The target is a sulfurtransferase of the TusA family from Acidulodesulfobacterium, and the sequence used here may be a single domain of the protein. The site comprises a helical face, the neighbouring strands and a short stretch of loop. The binder is a nanobody of 122 residues, numbered sequentially along the chain rather than by an antibody scheme.

Target sequence: MNNVCMGNLAENIEYTESVVVDIRGVSCCMPPVGEFIIEMRQQPKNTVIELLTDKEEDVKEVIEWIKKVHQELLSVIEETGYWRIFAKKVDNM

Starting design: QVQLQESGGGSVQPGGSLTLSCAASGYTSRISVTGWFRQAPGKENEGVAAILKIADYATYADSVKGRFTISRDNAKDTVYLRMNSLKPEDTAIYYCASAVNIYGFFSGYDYWGQGTQVTVSS

In silico complex, binder last:
């Protein structure tokens, strides 16, 4: 069975120094930005994590979370129908 | 298609304050970041501060942290730079700029204003 709560991780991307969290199309009960949060907690310092989301509310929520936990926002890119958000883990969480 | 107009420049003594305004018009719905840059005589253009439209996030150059504050009023499509504790080295032409995408907070800006002069001298 497909689990739509899981989201799409590392699907289309070759980032030499980044980890991709793809939550486009996720519509289940777990907050989709939660996968980004879990990933950032797991990664070592200086890891760049990319979030792919097709919802503007996720963009705002993740950016404000990055500020709250004192990590570094690097890039915000709007593509056609989705956003790419790059953040760097700069402090232990 | 986006037009930016700076205002609020002028002359002040060291320790003084100014507030710059950047009014945006035209096709502004796609703008995601607005920033202030400055160019002093004989120097390269440098980033000063930037603020996001979509979220409560602003960043500053180290040289202005604690003295300058960037803010926005989305209802007026206007971004402000409040400059306190001004020093002679803050003398420059200040430019407002905006971008659709953020590839870095002080690079890759698409639209630029014409600049406003800030002079800090005794």
């Amino acid at each position: 069975m497909n689990n739509v709560c899981m989201g799409n991780l590392a699907e289309n991307i070759e980032y030499t120094e980044s980890v991709v969290v793809d939550i486009r199309g996720v519509s289940c009960c777990m907050p989709p930005v939660g996968e980004f949060i879990i990933e950032m907690r797991q990664q070592p310092k200086n890891t760049v994590i990319e979030l792919l989301t097709d919802k503007e509310e996720d963009v705002k929520e993740v950016i404000e979370w990055i500020k709250k936990v004192h990590q570094e926002l690097l890039s915000v890119i709007e593509e056609t129908g989705y956003w790419r958000i790059f953040a760097k883990k700069v402090d232990n969480m | 298609q986006v037009q930016l107009q700076e205002s609020g420049g002028g002359s002040v003594q060291p320790g003084g304050s100014l507030t710059l305004s950047c009014a945006a018009s035209g096709y502004t719905s796609r703008i995601s970041v607005t920033g202030w840059f400055r160019q002093a005589p004989g120097k390269e253009n440098e980033g000063v501060a930037a603020i996001l439209k979509i979220a409560d996030y602003a960043t500053y150059a180290d040289s202005v942290k604690g003295r300058f504050t960037i803010s926005r009023d989305n209802a007026k499509d206007t971004v402000y730079l409040r400059m306190n504790s001004l020093k002679p080295e803050d003398t420059a032409i200040y430019y407002c700029a905006s971008a659709v995408n953020i590839y870095g907070f002080f690079s890759g800006y698409d639209y630029w204003g014409q600049g406003t002069q800030v002079t800090v001298s005794s």

In the starting design, binder CDR2 lies against the target helix around I63 and K67, CDR3 follows the target strand from L73 to E78, and CDR1 reaches target E78. All structures are computed and every effect comes from comparing predicted interfaces, so nothing here is measured. Each step mutates the running best, initially the starting design, and is compared with it.

## Step 1: L52I+Y57R

When introduced into this binder, L52I+Y57R is predicted to impair binding severely. In CDR2, L52 rests on target I63, and Y57 covers target I63, K67 and L73. The variant cannot be placed reliably, so its contacts are unknown and neither mutation can be singled out.

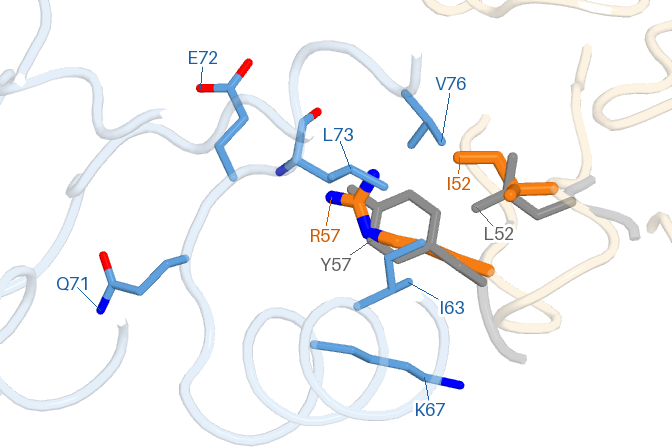
Y57R and L52I near target I63, K67 and L73, with the variant laid onto the earlier pose; old side chains are gray, new ones orange and target residues blue. In every panel, a dashed line is a polar contact in that particular model; the description keeps to bonds found in a majority of the models.

## Step 2: Y57R+Y103S

Y57R+Y103S is flagged for a large loss of predicted affinity. Binder Y103, in CDR3, lies against target I77 and hydrogen-bonds through its backbone to S75. Serine could keep that bond but has no ring to cover I77. With two aromatic residues removed together and no dependable pose, the cause remains open.

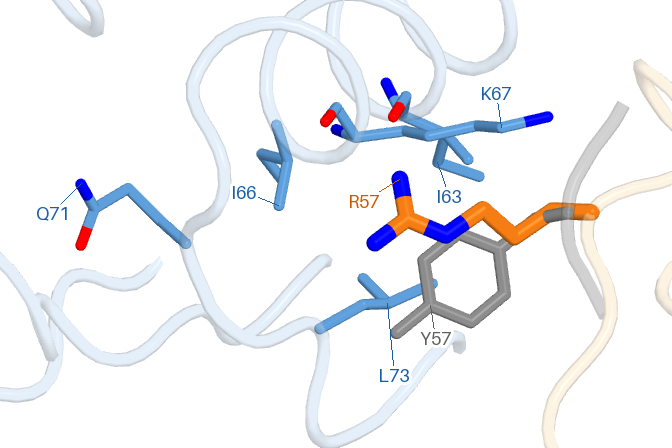
Y57R near target I63, K67 and L73, with the variant laid onto the earlier pose.

## Step 3: R30T+F105Y

R30T+F105Y greatly weakens predicted binding. Threonine in CDR1 cannot reproduce the salt bridge from R30 to target E78, while tyrosine adds a hydroxyl to the CDR3 ring that touches target L73 and L74. Either could matter, and the modelled complex is too uncertain to distinguish them.

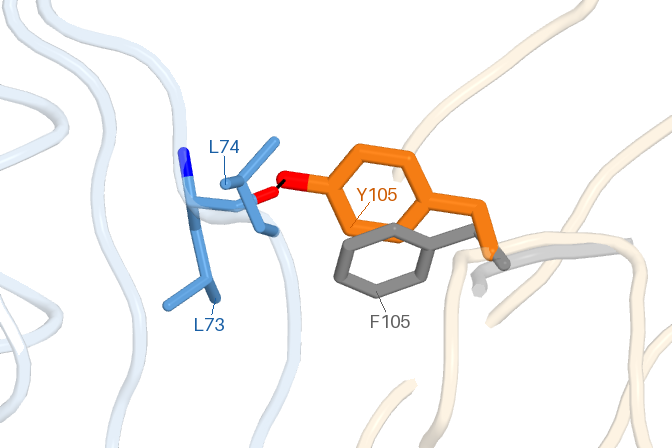
F105Y beside target L73 and L74.

## Step 4: D56G+N101Y

In this binder, D56G+N101Y is expected to impair binding sharply. Glycine removes the CDR2 carboxylate that pairs with target K67. In CDR3, N101 sits against target I77 and hydrogen-bonds to the backbone of E78, an arrangement that a bulky tyrosine may not fit. No reliable pose emerges.

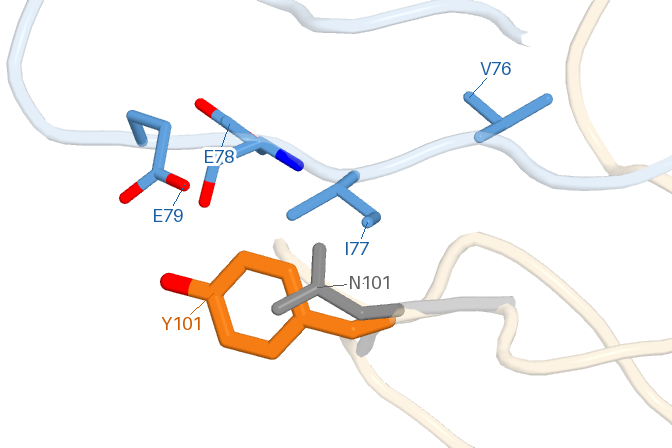
N101Y near target V76, I77, E78 and E79, with the variant laid onto the earlier pose.

## Step 5: Y57F+Y103T

Y57F+Y103T registers as a loss of predicted affinity, though a milder one than those before. Phenylalanine retains the ring that meets target I63, K67 and L73, whereas threonine gives up the ring against target I77. That might implicate position 103, but the placement is uncertain and neither mutation is isolated.

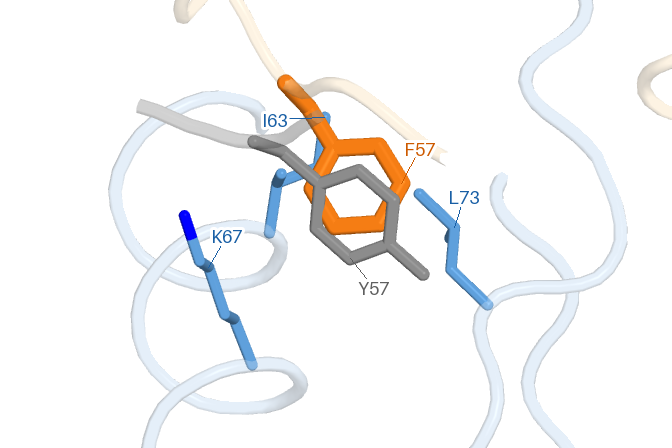
Y57F beside target I63, K67 and L73.

## Step 6: Y57G+N101K

Y57G+N101K weakens modelled binding considerably. Glycine leaves no side chain to cover target I63 and L73. Lysine, although opposite in charge to target E78, may be too long to reproduce the asparagine's bond to that residue's backbone. Without a settled pose, both explanations are tentative.

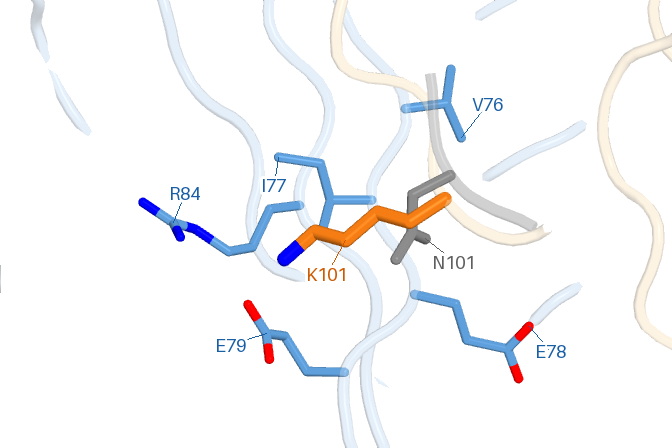
N101K near target I77, E78 and E79, with the variant laid onto the earlier pose.

## Step 7: A55T+F105Y

Introducing A55T+F105Y is predicted to impair binding heavily, leaving no credible pose. Binder A55 lies against target I63 and E64, where a branched threonine may crowd the helix. F105Y again brings a hydroxyl towards target L73 and L74, but on both occasions it has a partner that could be responsible.

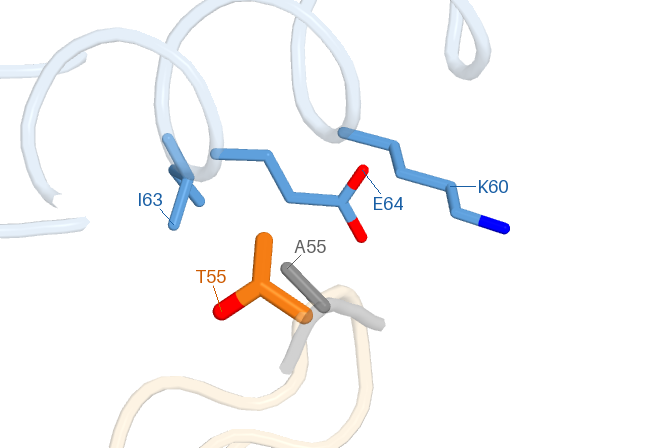
A55T near target K60, I63 and E64, with the variant laid onto the earlier pose.

## Step 8: D56E

D56E appears roughly neutral for predicted affinity. The longer side chain loses the salt bridge to target K67, while the binder's backbone hydrogen bond to that lysine persists. This suggests that the salt bridge contributes little. The starting design remains the running best.

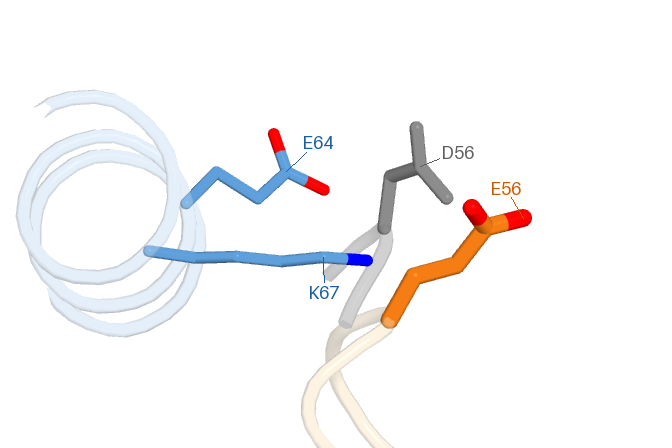
D56E beside target E64 and K67.

## Step 9: Y57L+N101Y

Y57L+N101Y strongly weakens predicted binding. Leucine offers a smaller hydrophobic surface to target I63 and L73, and tyrosine again displaces the amide that binds the target E78 backbone. The pose is unresolved, although three large losses now share a larger residue at binder position 101.

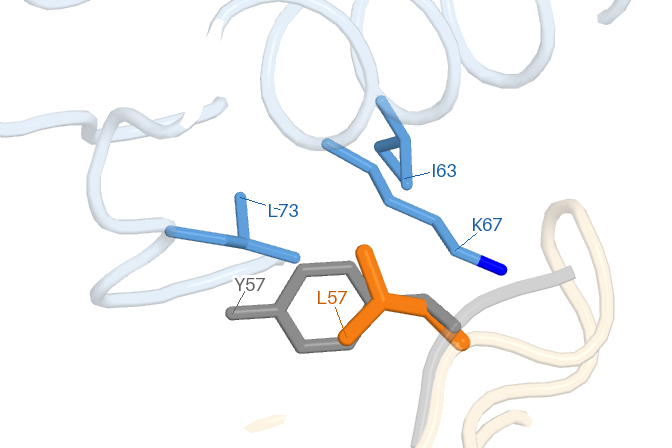
Y57L near target I63, K67 and L73, with the variant laid onto the earlier pose.

## Step 10: R30S+I102L

When introduced into this binder, R30S+I102L is predicted to improve binding, and the variant becomes the running best. S30 makes no lasting target contact, so the salt bridge to E78 appears dispensable. In CDR3, I102 touched only target V76; leucine keeps the backbone-to-backbone hydrogen bond with V76 and extends the packing to L73 and S75. Wider coverage of the strand is a plausible explanation, though the mutations are not separated.

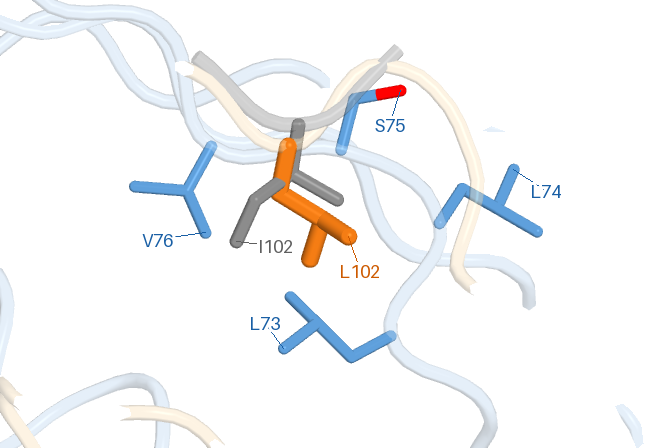
I102L against target L73, L74, S75 and V76.

## Step 11: N101Q+L102R

N101Q+L102R is flagged for a steep fall in predicted affinity. Glutamine lengthens the side chain that binds the target E78 backbone, and arginine brings a charge to the largely nonpolar surface of target L73 and V76. Either may disturb CDR3, but no trustworthy pose shows how.

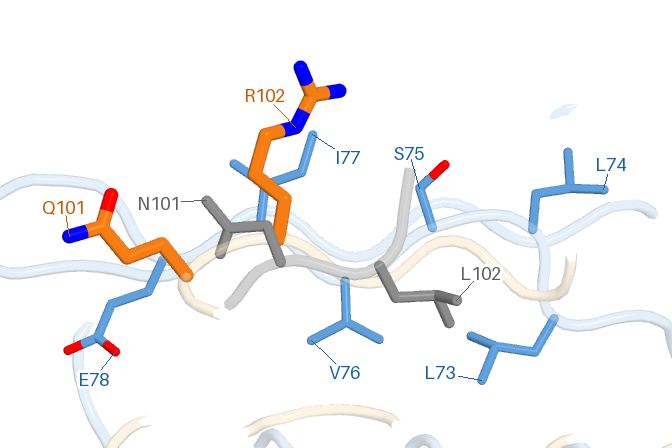
L102R and N101Q along the target strand from L73 to E78, with the variant laid onto the earlier pose.

## Step 12: Y57R

Y57R improves predicted binding and is carried forward. The local contacts do not explain this. Arginine still packs against target I63 and K67, but it loses the tyrosine's packing and hydrogen bond with L73 and brings a like charge near K67. Binder D56 also loses both its bonds to K67.

The gain may instead come from CDR1, where S30 now hydrogen-bonds to target E56 and I31 meets target V76 and I77. The losses in steps 1 and 2 may therefore reflect the partner mutations or the earlier background.

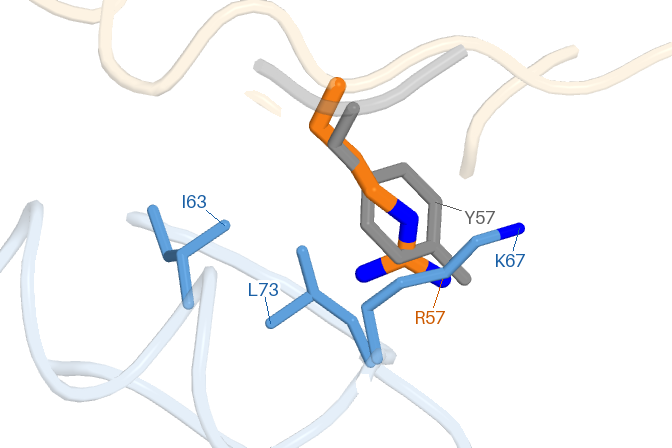
Y57R beside target I63, K67 and L73, with the old binder laid onto the new pose.

## Step 13: I31T+Y103F

In this binder, I31T+Y103F is expected to impair binding severely. I31 now contacts target V76, I77, E78 and W83, a partly hydrophobic patch that may suit polar threonine poorly. Y103 lies against target I13 and I77, and phenylalanine removes only its hydroxyl. The variant has no well-defined pose, and either mutation could be responsible.

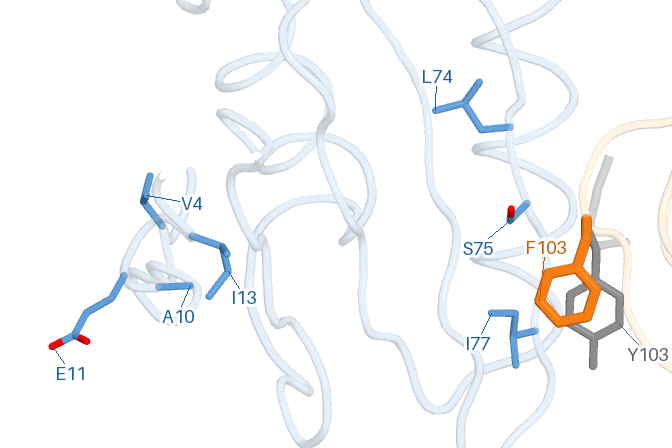
Y103F near target I13, S75 and I77.

## Step 14: I31V+V100K

I31V+V100K registers as a gain in predicted affinity, and both mutations enter the running best. Valine keeps only the contact with target V76, and CDR3 position 100 has no persistent target contact before or after. Binder L52 also loses target I63, and A55 loses target E64. These reduced contacts do not account for the improvement.

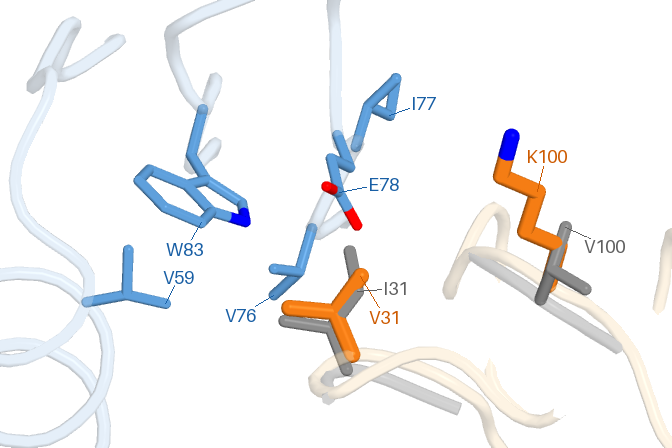
I31V and V100K, shown with target V76, I77, E78 and W83.

## Step 15: S29N+I54F

S29N+I54F greatly weakens modelled binding. Binder S29, in CDR1, only grazes target E78, whereas I54, in CDR2, sits against E56, V59 and K60 of the target helix. A phenyl ring may be too large there, although the uncertain pose leaves a role for S29N possible.

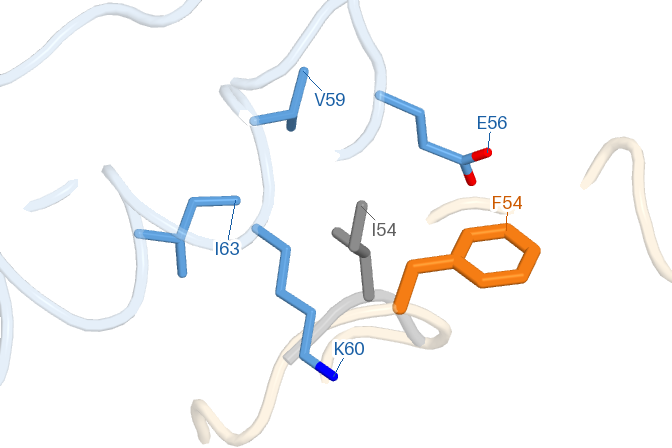
I54F near target E56, V59, K60 and I63, with the variant laid onto the earlier pose.

## Step 16: V31L+N101W

Introducing V31L+N101W is predicted to impair binding sharply, and the variant cannot be positioned with confidence. Leucine changes the branching of the side chain against target V76. Tryptophan puts a large ring where asparagine binds the target E78 backbone, consistent with the other losses involving position 101.

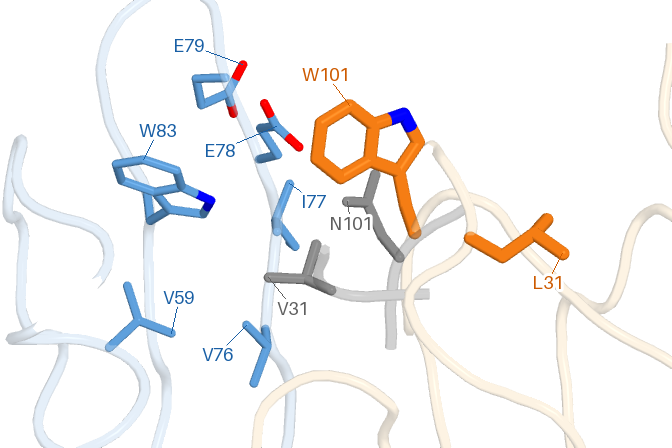
N101W and V31L near target V76, I77, E78 and W83, with the variant laid onto the earlier pose.

## Step 17: R57Y+L102F

R57Y+L102F is flagged for a gain in predicted affinity and becomes the running best. The restored tyrosine regains target L73 alongside I63 and K67. Phenylalanine keeps the backbone pairing with target V76 and adds L74 to the L73, S75 and V76 covered by leucine.

Elsewhere, binder S30 gains hydrogen bonds to target E78 and W83, and A55 recovers target E64, while Y103 loses its bond to target S75 and F105 its contact with L73. The two new rings may together cover the area around target L73 better, but their contributions cannot be separated.

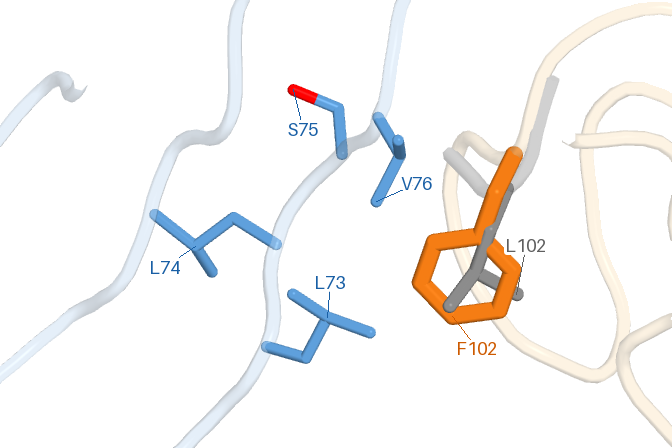
L102F against target L73, L74, S75 and V76, with the old binder laid onto the new pose.

## What the predictions favor

The best design overall is that of step 17, which differs from the start by R30S+I31V+V100K+I102F. Its modelled interface is confident, and its predicted binding is far better than that of the starting design.

Final design: QVQLQESGGGSVQPGGSLTLSCAASGYTSSVSVTGWFRQAPGKENEGVAAILKIADYATYADSVKGRFTISRDNAKDTVYLRMNSLKPEDTAIYYCASAKNFYGFFSGYDYWGQGTQVTVSS

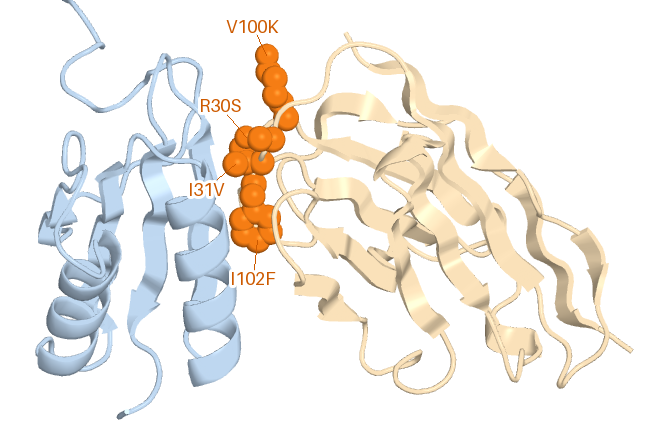
The whole final complex, with the target pale blue, the binder pale orange and side chains that differ from the start as orange spheres.

The predictions favor a CDR3 that follows the target strand from L73 to E78. Binder position 102 pairs its backbone with target V76 and appears to suit a broad hydrophobic side chain, leucine or phenylalanine. N101 supplies a compact amide for the target E78 backbone, and Y103 covers target I13 and I77. Every variant replacing either fares worse, although always with a second mutation present.

On the target helix, the favored CDR2 has L52, I54 and a small A55 against V59, I63 and their neighbours, with backbone hydrogen bonds from binder position 56. Tyrosine at 57 spans target I63, K67 and L73, although arginine is preferred in one background. In CDR1, a small polar S30 bonds to target E78 and W83, and a compact hydrophobic V31 rests on target V76.

Neither starting salt bridge appears necessary. On the evidence of paired mutations, the changes to avoid are larger residues at binder positions 54, 55 and 101, a charge at 102, threonine or leucine at 31, a hydroxyl at 105 and the loss of tyrosine at 103.